Side-chain edits in a minibinder against a NifU N-terminal domain protein

The target is a NIF system FeS cluster assembly NifU N-terminal domain-containing protein; the sequence shown may be a single domain of it.

Target sequence: MADPRALYQAVILDHNKHPRNFHAVQPHSHSADGHNPLCGDQLHLELRVDSDGRIEDIGFTGDGCAISMASTSIMTEALKGQSIESARALFESFHAVVTDESIEPDPSLGKLSVLAGVRAYPMRVKCATLPWHTLEAALAHE

Starting design, an 86-residue minibinder: GPLDRFYLQKLIMLIAQLGFLLELYIFAEDDEDDKNFLRPKFRKVIRQFDDFAEEVKDKVKDREMFNEIKKLFNFYKDYFDRYVNN

In silico complex, binder last:
């Protein structure tokens, strides 16, 4: 097993080279744009939520820094098939880990825990959380 | 003022992106496919910095901070020119 920093870098590079769910979702039930004016990250998120409140499909397009692209890719991978309630719980857990150095990642975070390394760099935290704030906006704008 | 802070923070954020791209480049070691993937991302952020710095060069009032930020950018750009772009 590579050390945690090597895993962090490998995962980010992989998700930049091969972004998951990097496509439009048609039809979609929810969508939003996310923008970080400080770094110029720009993403468009689309998802289809079924009648049971599950995320049947989720995808994104756009362009951004290496961290925001990887974070968005990992988020879509983690959320596909999940309920909206599970998605919100996952965001709360993820946000806690990337903003507080004392918190150990919960196993439920899976690959998202790899992004814990951004918490040492406040500007990287903004990039890592952008897709999740975009998700919140999409879910608010039915 | 508030506009000065926004201009300077945006320039600093672009430098932070260069720093992280450098971390990924060093991590790539001998993987030329990974390096070839990273080089254009480096060039893009360098161009973004140059373009925005030129756009705001006469708008930023804190000249000392602007100059220090450009010095830091120049260290990253010199590294790129010497070790990455070659």
């Amino acid at each position: 097993m590579a050390d945690p920093r090597a895993l962090y870098q490998a995962v980010i590079l992989d998700h930049n080279k091969h972004p998951r769910n990097f496509h439009a979702v048609q039809p979609h039930s929810h969508s939003a744009d996310g923008h970080n004016p400080l770094c110029g990250d720009q993403l468009h998120l689309e998802l289809r939520v079924d009648s049971d409140g599950r995320i049947e499909d989720i995808g994104f397009t756009g362009d951004g820094c290496a961290i925001s692209m990887a974070s968005t890719s990992i988020m879509t991978e983690a959320l596909k098939g999940q309920s909206i309630e599970s998605a919100r719980a996952l965001f709360e857990s993820f946000h806690a880990v990337v903003t507080d150095e004392s918190i150990e990642p919960d196993p439920s975070l899976g690959k998202l825990s790899v992004l814990a390394g951004v918490r040492a760099y406040p500007m990287r935290v903004k990039c890592a959380t952008l897709p999740w704030h975009t998700l919140e906006a999409a879910l608010a704008h039915e | 003022g508030p506009l000065d802070r926004f201009y300077l923070q945006k320039l600093i954020m672009l430098i932070a992106q260069l720093g992280f791209l450098l971390e990924l480049y060093i991590f790539a070691e001998d993987d030329e496919d990974d390096k070839n993937f990273l080089r254009p991302k480096f060039r893009k952020v360098i161009r973004q910095f140059d373009d925005f710095a030129e756009e705001v060069k006469d708008k930023v009032k804190d000249r000392e901070m602007f100059n220090e930020i450009k010095k830091l950018f120049n260290f990253y750009k010199d590294y790129f020119d010497r070790y990455v772009n070659n």

The site combines a target helix face running from Ala6 to Lys17, a loop carrying Pro37, Leu38 and Cys39, and surfaces around Cys65 and Arg124. The binder meets it with helices 1 and 2. Every structure here is computed, and the effects on binding, however plausible, are predictions rather than measurements. Each round makes one edit to the best design so far, the incumbent, and only an edit that ranks higher is carried forward.

1. Leu14Lys changes a helix 1 leucine that has no lasting contact with the target. The calculation favors the edit, and the variant becomes the incumbent. The lysine hydrogen-bonds to the backbone of target Cys39, probably because it offers both the reach and the donor group that leucine lacks.

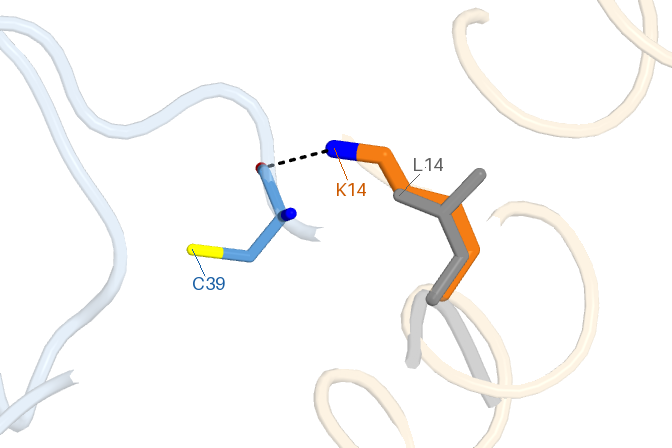
Leu14Lys beside target Cys39, with the old side chain in gray, the new one in orange and the target in blue. Dashes in these pictures mark polar contacts in a single prediction; the discussion ignores those that don't recur across predictions.

2. Leu38Val shortens a residue of binder helix 2 that rests against target Leu13. The variant ranks far lower, and the calculation cannot place it reliably on the target. Valine may fall short of Leu13, and its branching close to the backbone suits a helix less well.

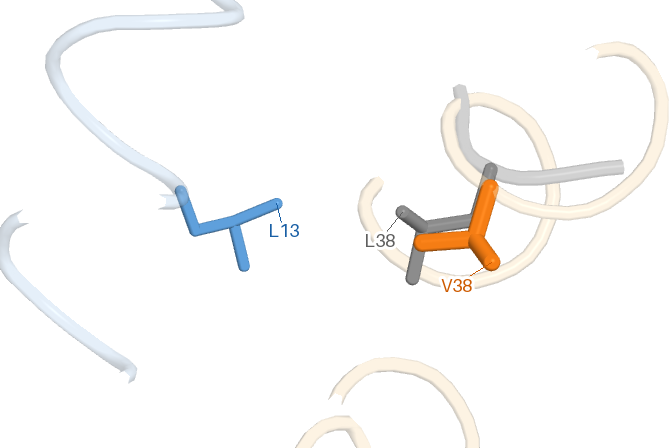
Binder edit Leu38Val beside target Leu13.

3. Gln17Tyr replaces a helix 1 glutamine that hydrogen-bonds to the backbone of target Cys39 and touches target Cys65. The edit is disfavored, and no dependable binding arrangement emerges. A bulky, rigid ring probably cannot reproduce the amide's hydrogen bond in this space.

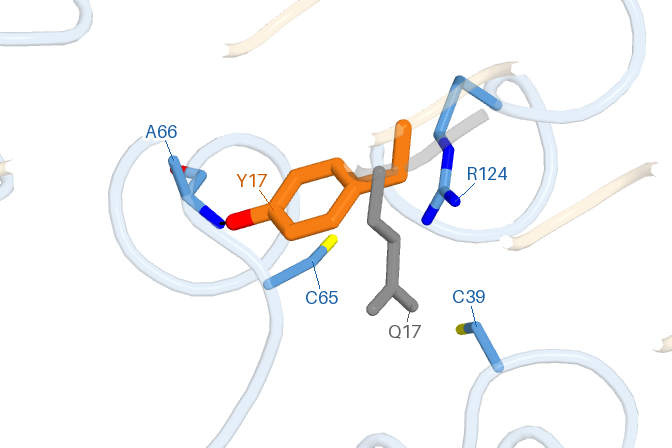
Gln17Tyr with target Cys39, Cys65, Ala66 and Arg124.

4. Glu23Trp exchanges a helix 1 glutamate, salt-bridged to target Arg5 and Arg124, for a large aromatic residue. It ranks lower. Tryptophan lies against target Gln9 and Ile12, while binder Phe20 loses target Tyr8 and binder Leu24 loses target Gln9. The new packing apparently does not repay the lost charge pairs and disturbed neighbors.

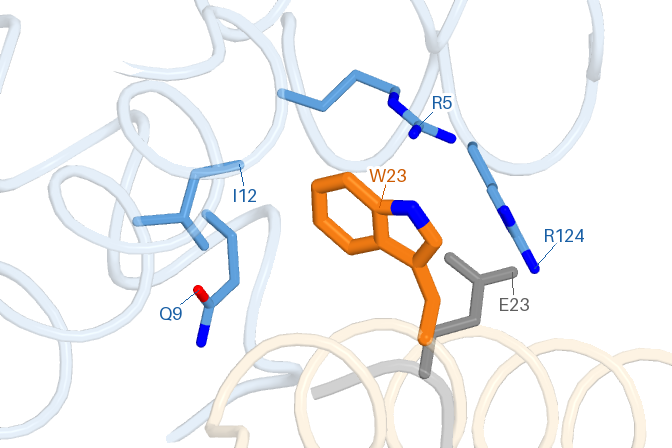
Glu23Trp with target Arg5, Gln9, Ile12 and Arg124.

5. Phe6Tyr adds a hydroxyl to a helix 1 ring that contacts target Pro37 and Leu38. The ranking is essentially unchanged, so the incumbent stays. Tyrosine keeps only the contact with target Leu38, suggesting that neither the hydroxyl nor the proline contact matters much.

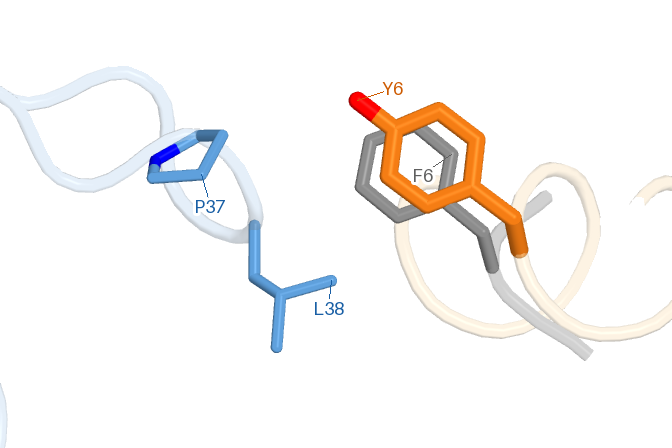
Phe6Tyr beside target Pro37 and Leu38.

6. Met13Leu alters a helix 1 residue nestled against target Leu38, Cys39 and Met123. The calculation disfavors it. Leucine touches the same residues, so the contacts do not explain the result; flexible, unbranched methionine may simply fit better.

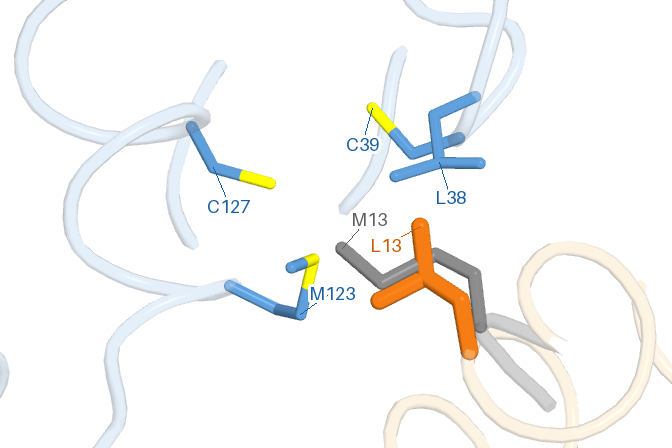
Met13Leu with target Leu38, Cys39, Met123 and Cys127.

7. Leu38Lys puts a charge where the binder's leucine meets target Leu13. The edit is strongly disfavored and yields no convincing complex. Taken with the valine result, this suggests that the position needs both leucine's reach and its nonpolar character.

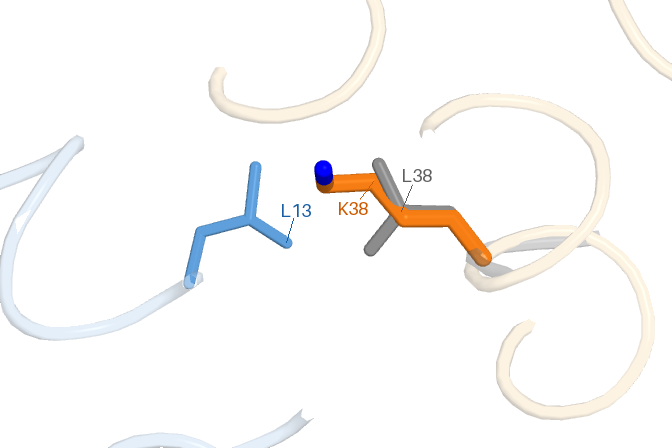
Binder edit Leu38Lys, superimposed on the incumbent's pose, beside target Leu13.

8. Phe20Asp swaps a helix 1 ring, in contact with target Tyr8, Ile12, Ala66, Ile67 and Arg124, for a small acid. The variant ranks higher and becomes the incumbent. Aspartate forms a salt bridge with target Arg124, which binder Glu23 gives up. Binder Leu24 now reaches target Ile12 and Leu13, and binder Phe27 also reaches Leu13. The gain may come both from the charge pair and from closer seating of the helix once the ring is gone.

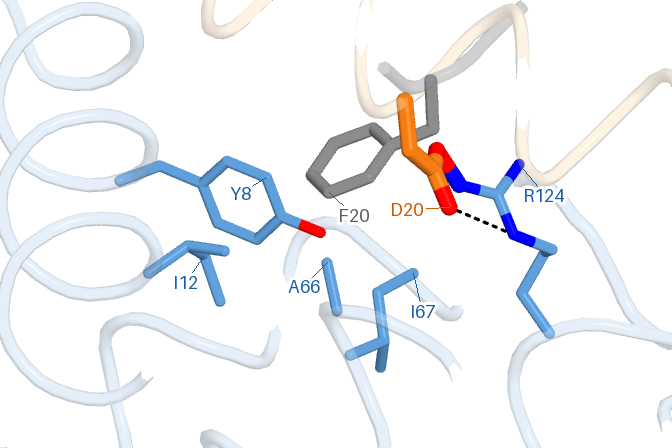
Phe20Asp with target Tyr8, Ile12, Ala66, Ile67 and Arg124.

9. Glu23Arg reverses the charge of a binder residue whose remaining salt bridge is to target Arg5. The calculation strongly favors the edit, and it is carried forward. Arginine lies against target Tyr121, and binder Asp20 adds close packing with target Arg124. Arginine's flat, cationic end often suits aromatic rings, which may explain the gain. Glutamate is probably also more dispensable than in round 4, now that Asp20 pairs with Arg124.

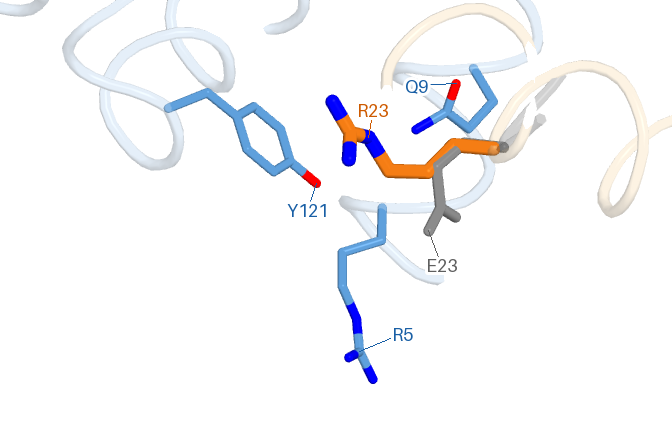
Glu23Arg with target Arg5, Gln9 and Tyr121.

10. Asp34Ser changes a helix 2 residue that touches target Leu13 and forms a salt bridge with target Lys17. The variant ranks about level with the incumbent and is not kept. Serine still touches Leu13 and hydrogen-bonds to Lys17, while binder Asp33 takes over the salt bridge, which likely compensates.

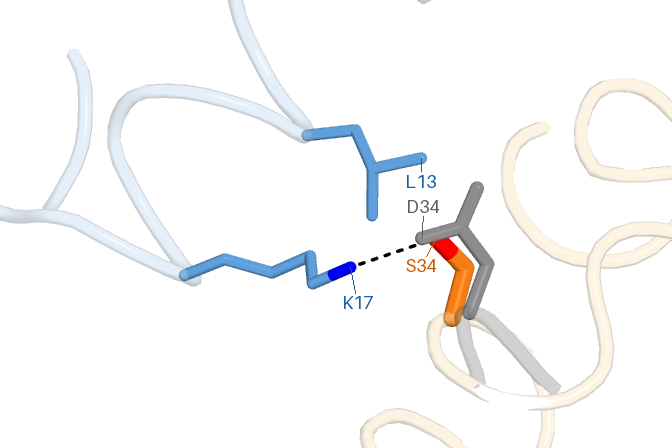
Asp34Ser beside target Leu13 and Lys17.

11. Phe42Leu trims a helix 2 residue that makes no consistent contact with the target. It ranks lower. Leucine makes none either, but binder Asp20 loses its packing against target Arg124. The effect is presumably indirect, perhaps through the way the binder's helices support each other.

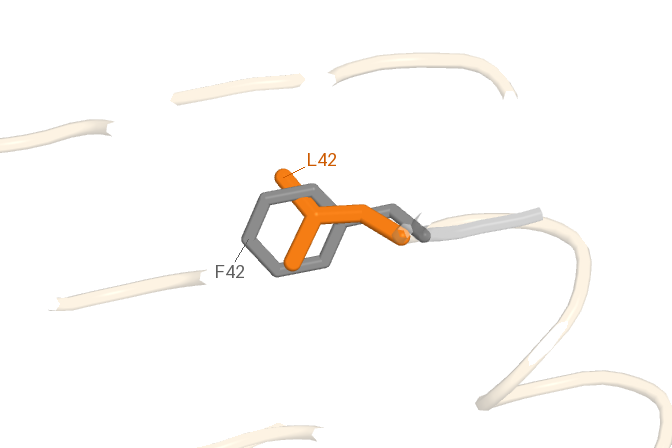
Phe42Leu, with no target residue near enough to draw.

12. Leu24Phe enlarges a helix 1 side chain seated on target Gln9, Ile12 and Leu13. The result ranks far below the incumbent. The ring keeps those partners and adds target Ala66, but binder Asp20 no longer packs against target Ile67 and Arg124, and binder Arg23 leaves target Tyr121. The extra bulk may wedge this stretch of helix away from the target.

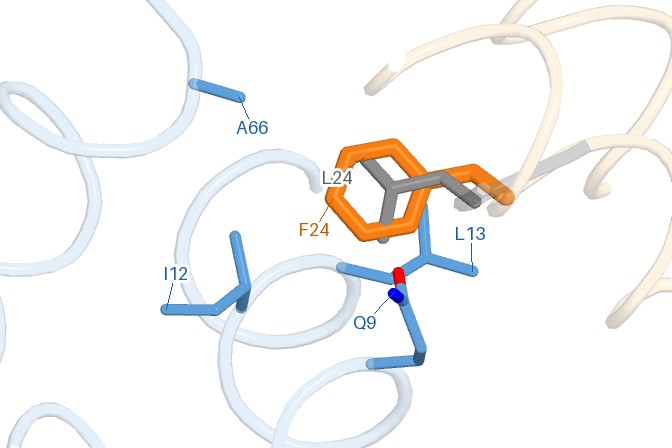
Leu24Phe with target Gln9, Ile12, Leu13 and Ala66.

13. Phe42Met puts a flexible chain in place of the helix 2 ring that lies outside the interface. The calculation disfavors it. Methionine does not engage the target, and packing is lost between binder Asp20 and target Arg124 and between binder Arg23 and target Tyr121. Both replacements are consistent with a structural role for phenylalanine, though target contacts cannot establish one.

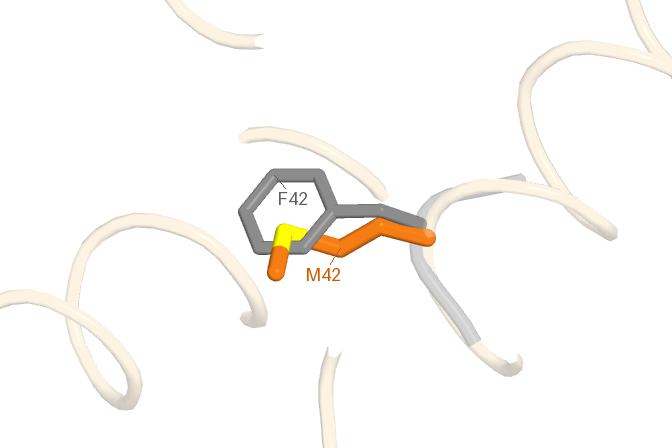
Phe42Met, with no target residue close enough to show.

14. Phe37Leu replaces a helix 2 ring that spans target Leu13, Asn16 and Lys17. The variant ranks far lower. Leucine retains Asn16 and Lys17 but misses Leu13, and binder Asp20 loses contact with target Ile67. The ring's breadth seems necessary to cover this part of the target helix.

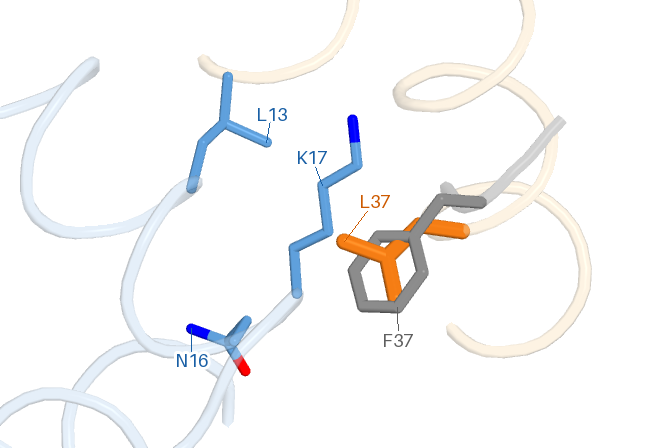
Phe37Leu with target Leu13, Asn16 and Lys17.

15. Phe37Glu places an acid where that ring meets target Leu13, Asn16 and Lys17. It is strongly disfavored, and the binder's placement becomes uncertain. Any attraction to Lys17 apparently cannot replace a broad nonpolar surface.

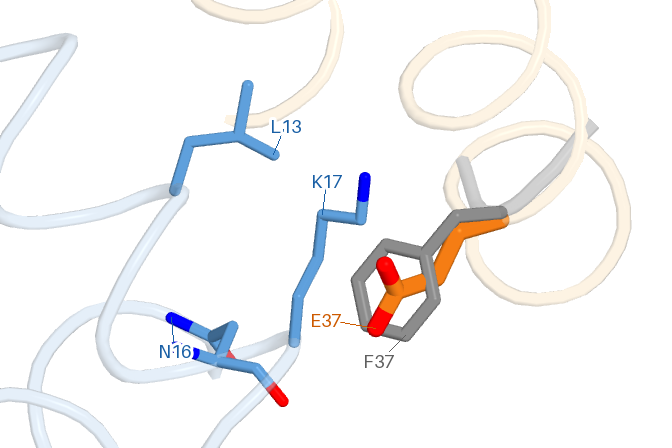
Phe37Glu, superimposed on the incumbent's pose, with target Leu13, Asn16 and Lys17.

16. Asp34Lys reverses the charge of the binder residue that touches target Leu13 and pairs with target Lys17. The calculation ranks it far lower and settles on no reliable complex. Since neutral serine is tolerated, repulsion from Lys17 or added bulk is a likelier cause than loss of the acid alone.

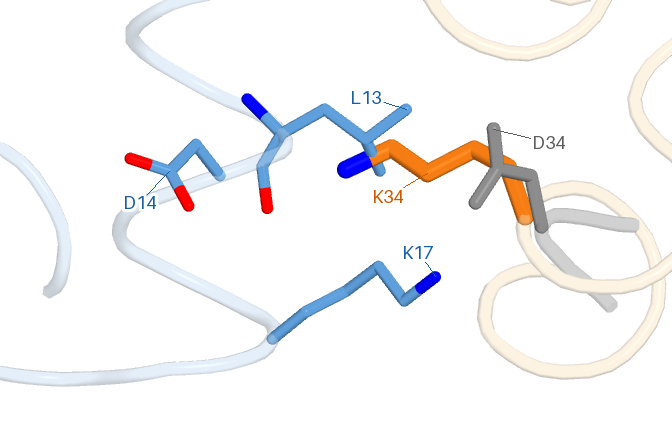
Asp34Lys, superimposed on the incumbent's pose, with target Leu13, Asp14 and Lys17.

17. Phe27Leu reduces a helix 1 side chain lying across target Ala6, Gln9, Ala10 and Leu13. The edit is disfavored. Leucine keeps all but Leu13, while binder Asp20 and Arg23 lose their packing against target Arg124 and Tyr121, respectively. Binder Gln9 gains target Met123 and binder Met13 gains target Arg124, suggesting that the helix shifts to a poorer fit.

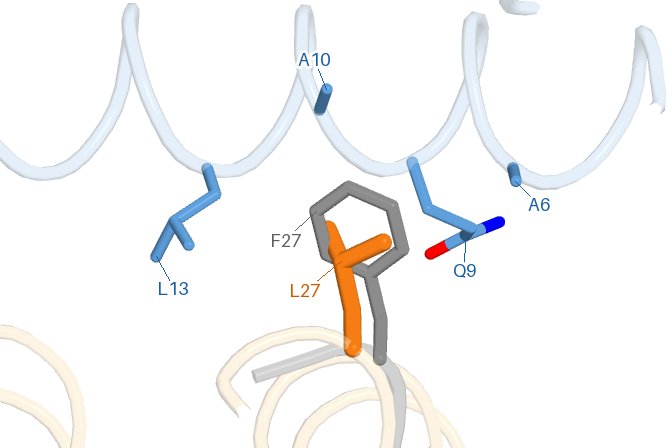
Phe27Leu with target Ala6, Gln9, Ala10 and Leu13.

18. Lys44Arg changes a helix 2 lysine that forms a salt bridge with target Asp63. The calculation shows no real preference, and lysine stays. Arginine makes the same bridge, so either positive side chain appears to serve.

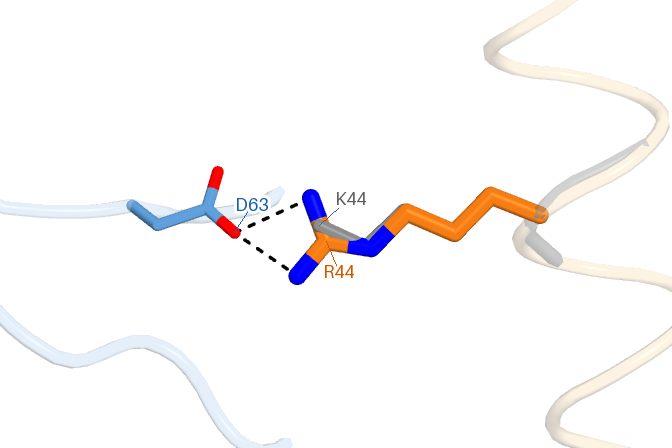
Lys44Arg beside target Asp63.

The best design overall is Leu14Lys/Phe20Asp/Glu23Arg. It ranks far higher than the start, and its interface is predicted with confidence.

Final sequence: GPLDRFYLQKLIMKIAQLGDLLRLYIFAEDDEDDKNFLRPKFRKVIRQFDDFAEEVKDKVKDREMFNEIKKLFNFYKDYFDRYVNN

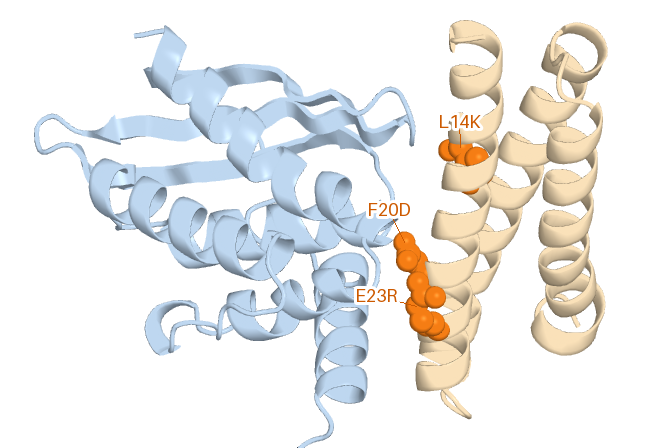
The final complex, with the target in pale blue, the binder in pale orange and the side chains of Leu14Lys/Phe20Asp/Glu23Arg as orange spheres.

The predictions favor a binder that surrounds target Leu13 with nonpolar side chains of well-matched size: leucine at binder positions 24 and 38, and phenylalanine at 27 and 37. At the target loop they favor binder Met13, with Lys14 and Gln17 hydrogen-bonding to the backbone of target Cys39; phenylalanine or tyrosine serves at binder position 6. A small acid at binder position 20 suits target Arg124, and arginine at 23 suits target Tyr121. Binder position 34 accepts aspartate or serine opposite target Lys17, and 44 accepts lysine or arginine opposite target Asp63.

Among binder edits, the predictions argue against shrinking residues 27, 37 or 38, placing charge at 37 or 38, and putting a positive charge at 34. They also disfavor leucine at 13, bulky rings at 17, 20, 23 and 24, and replacing Phe42 with leucine or methionine, even though it sits outside the interface.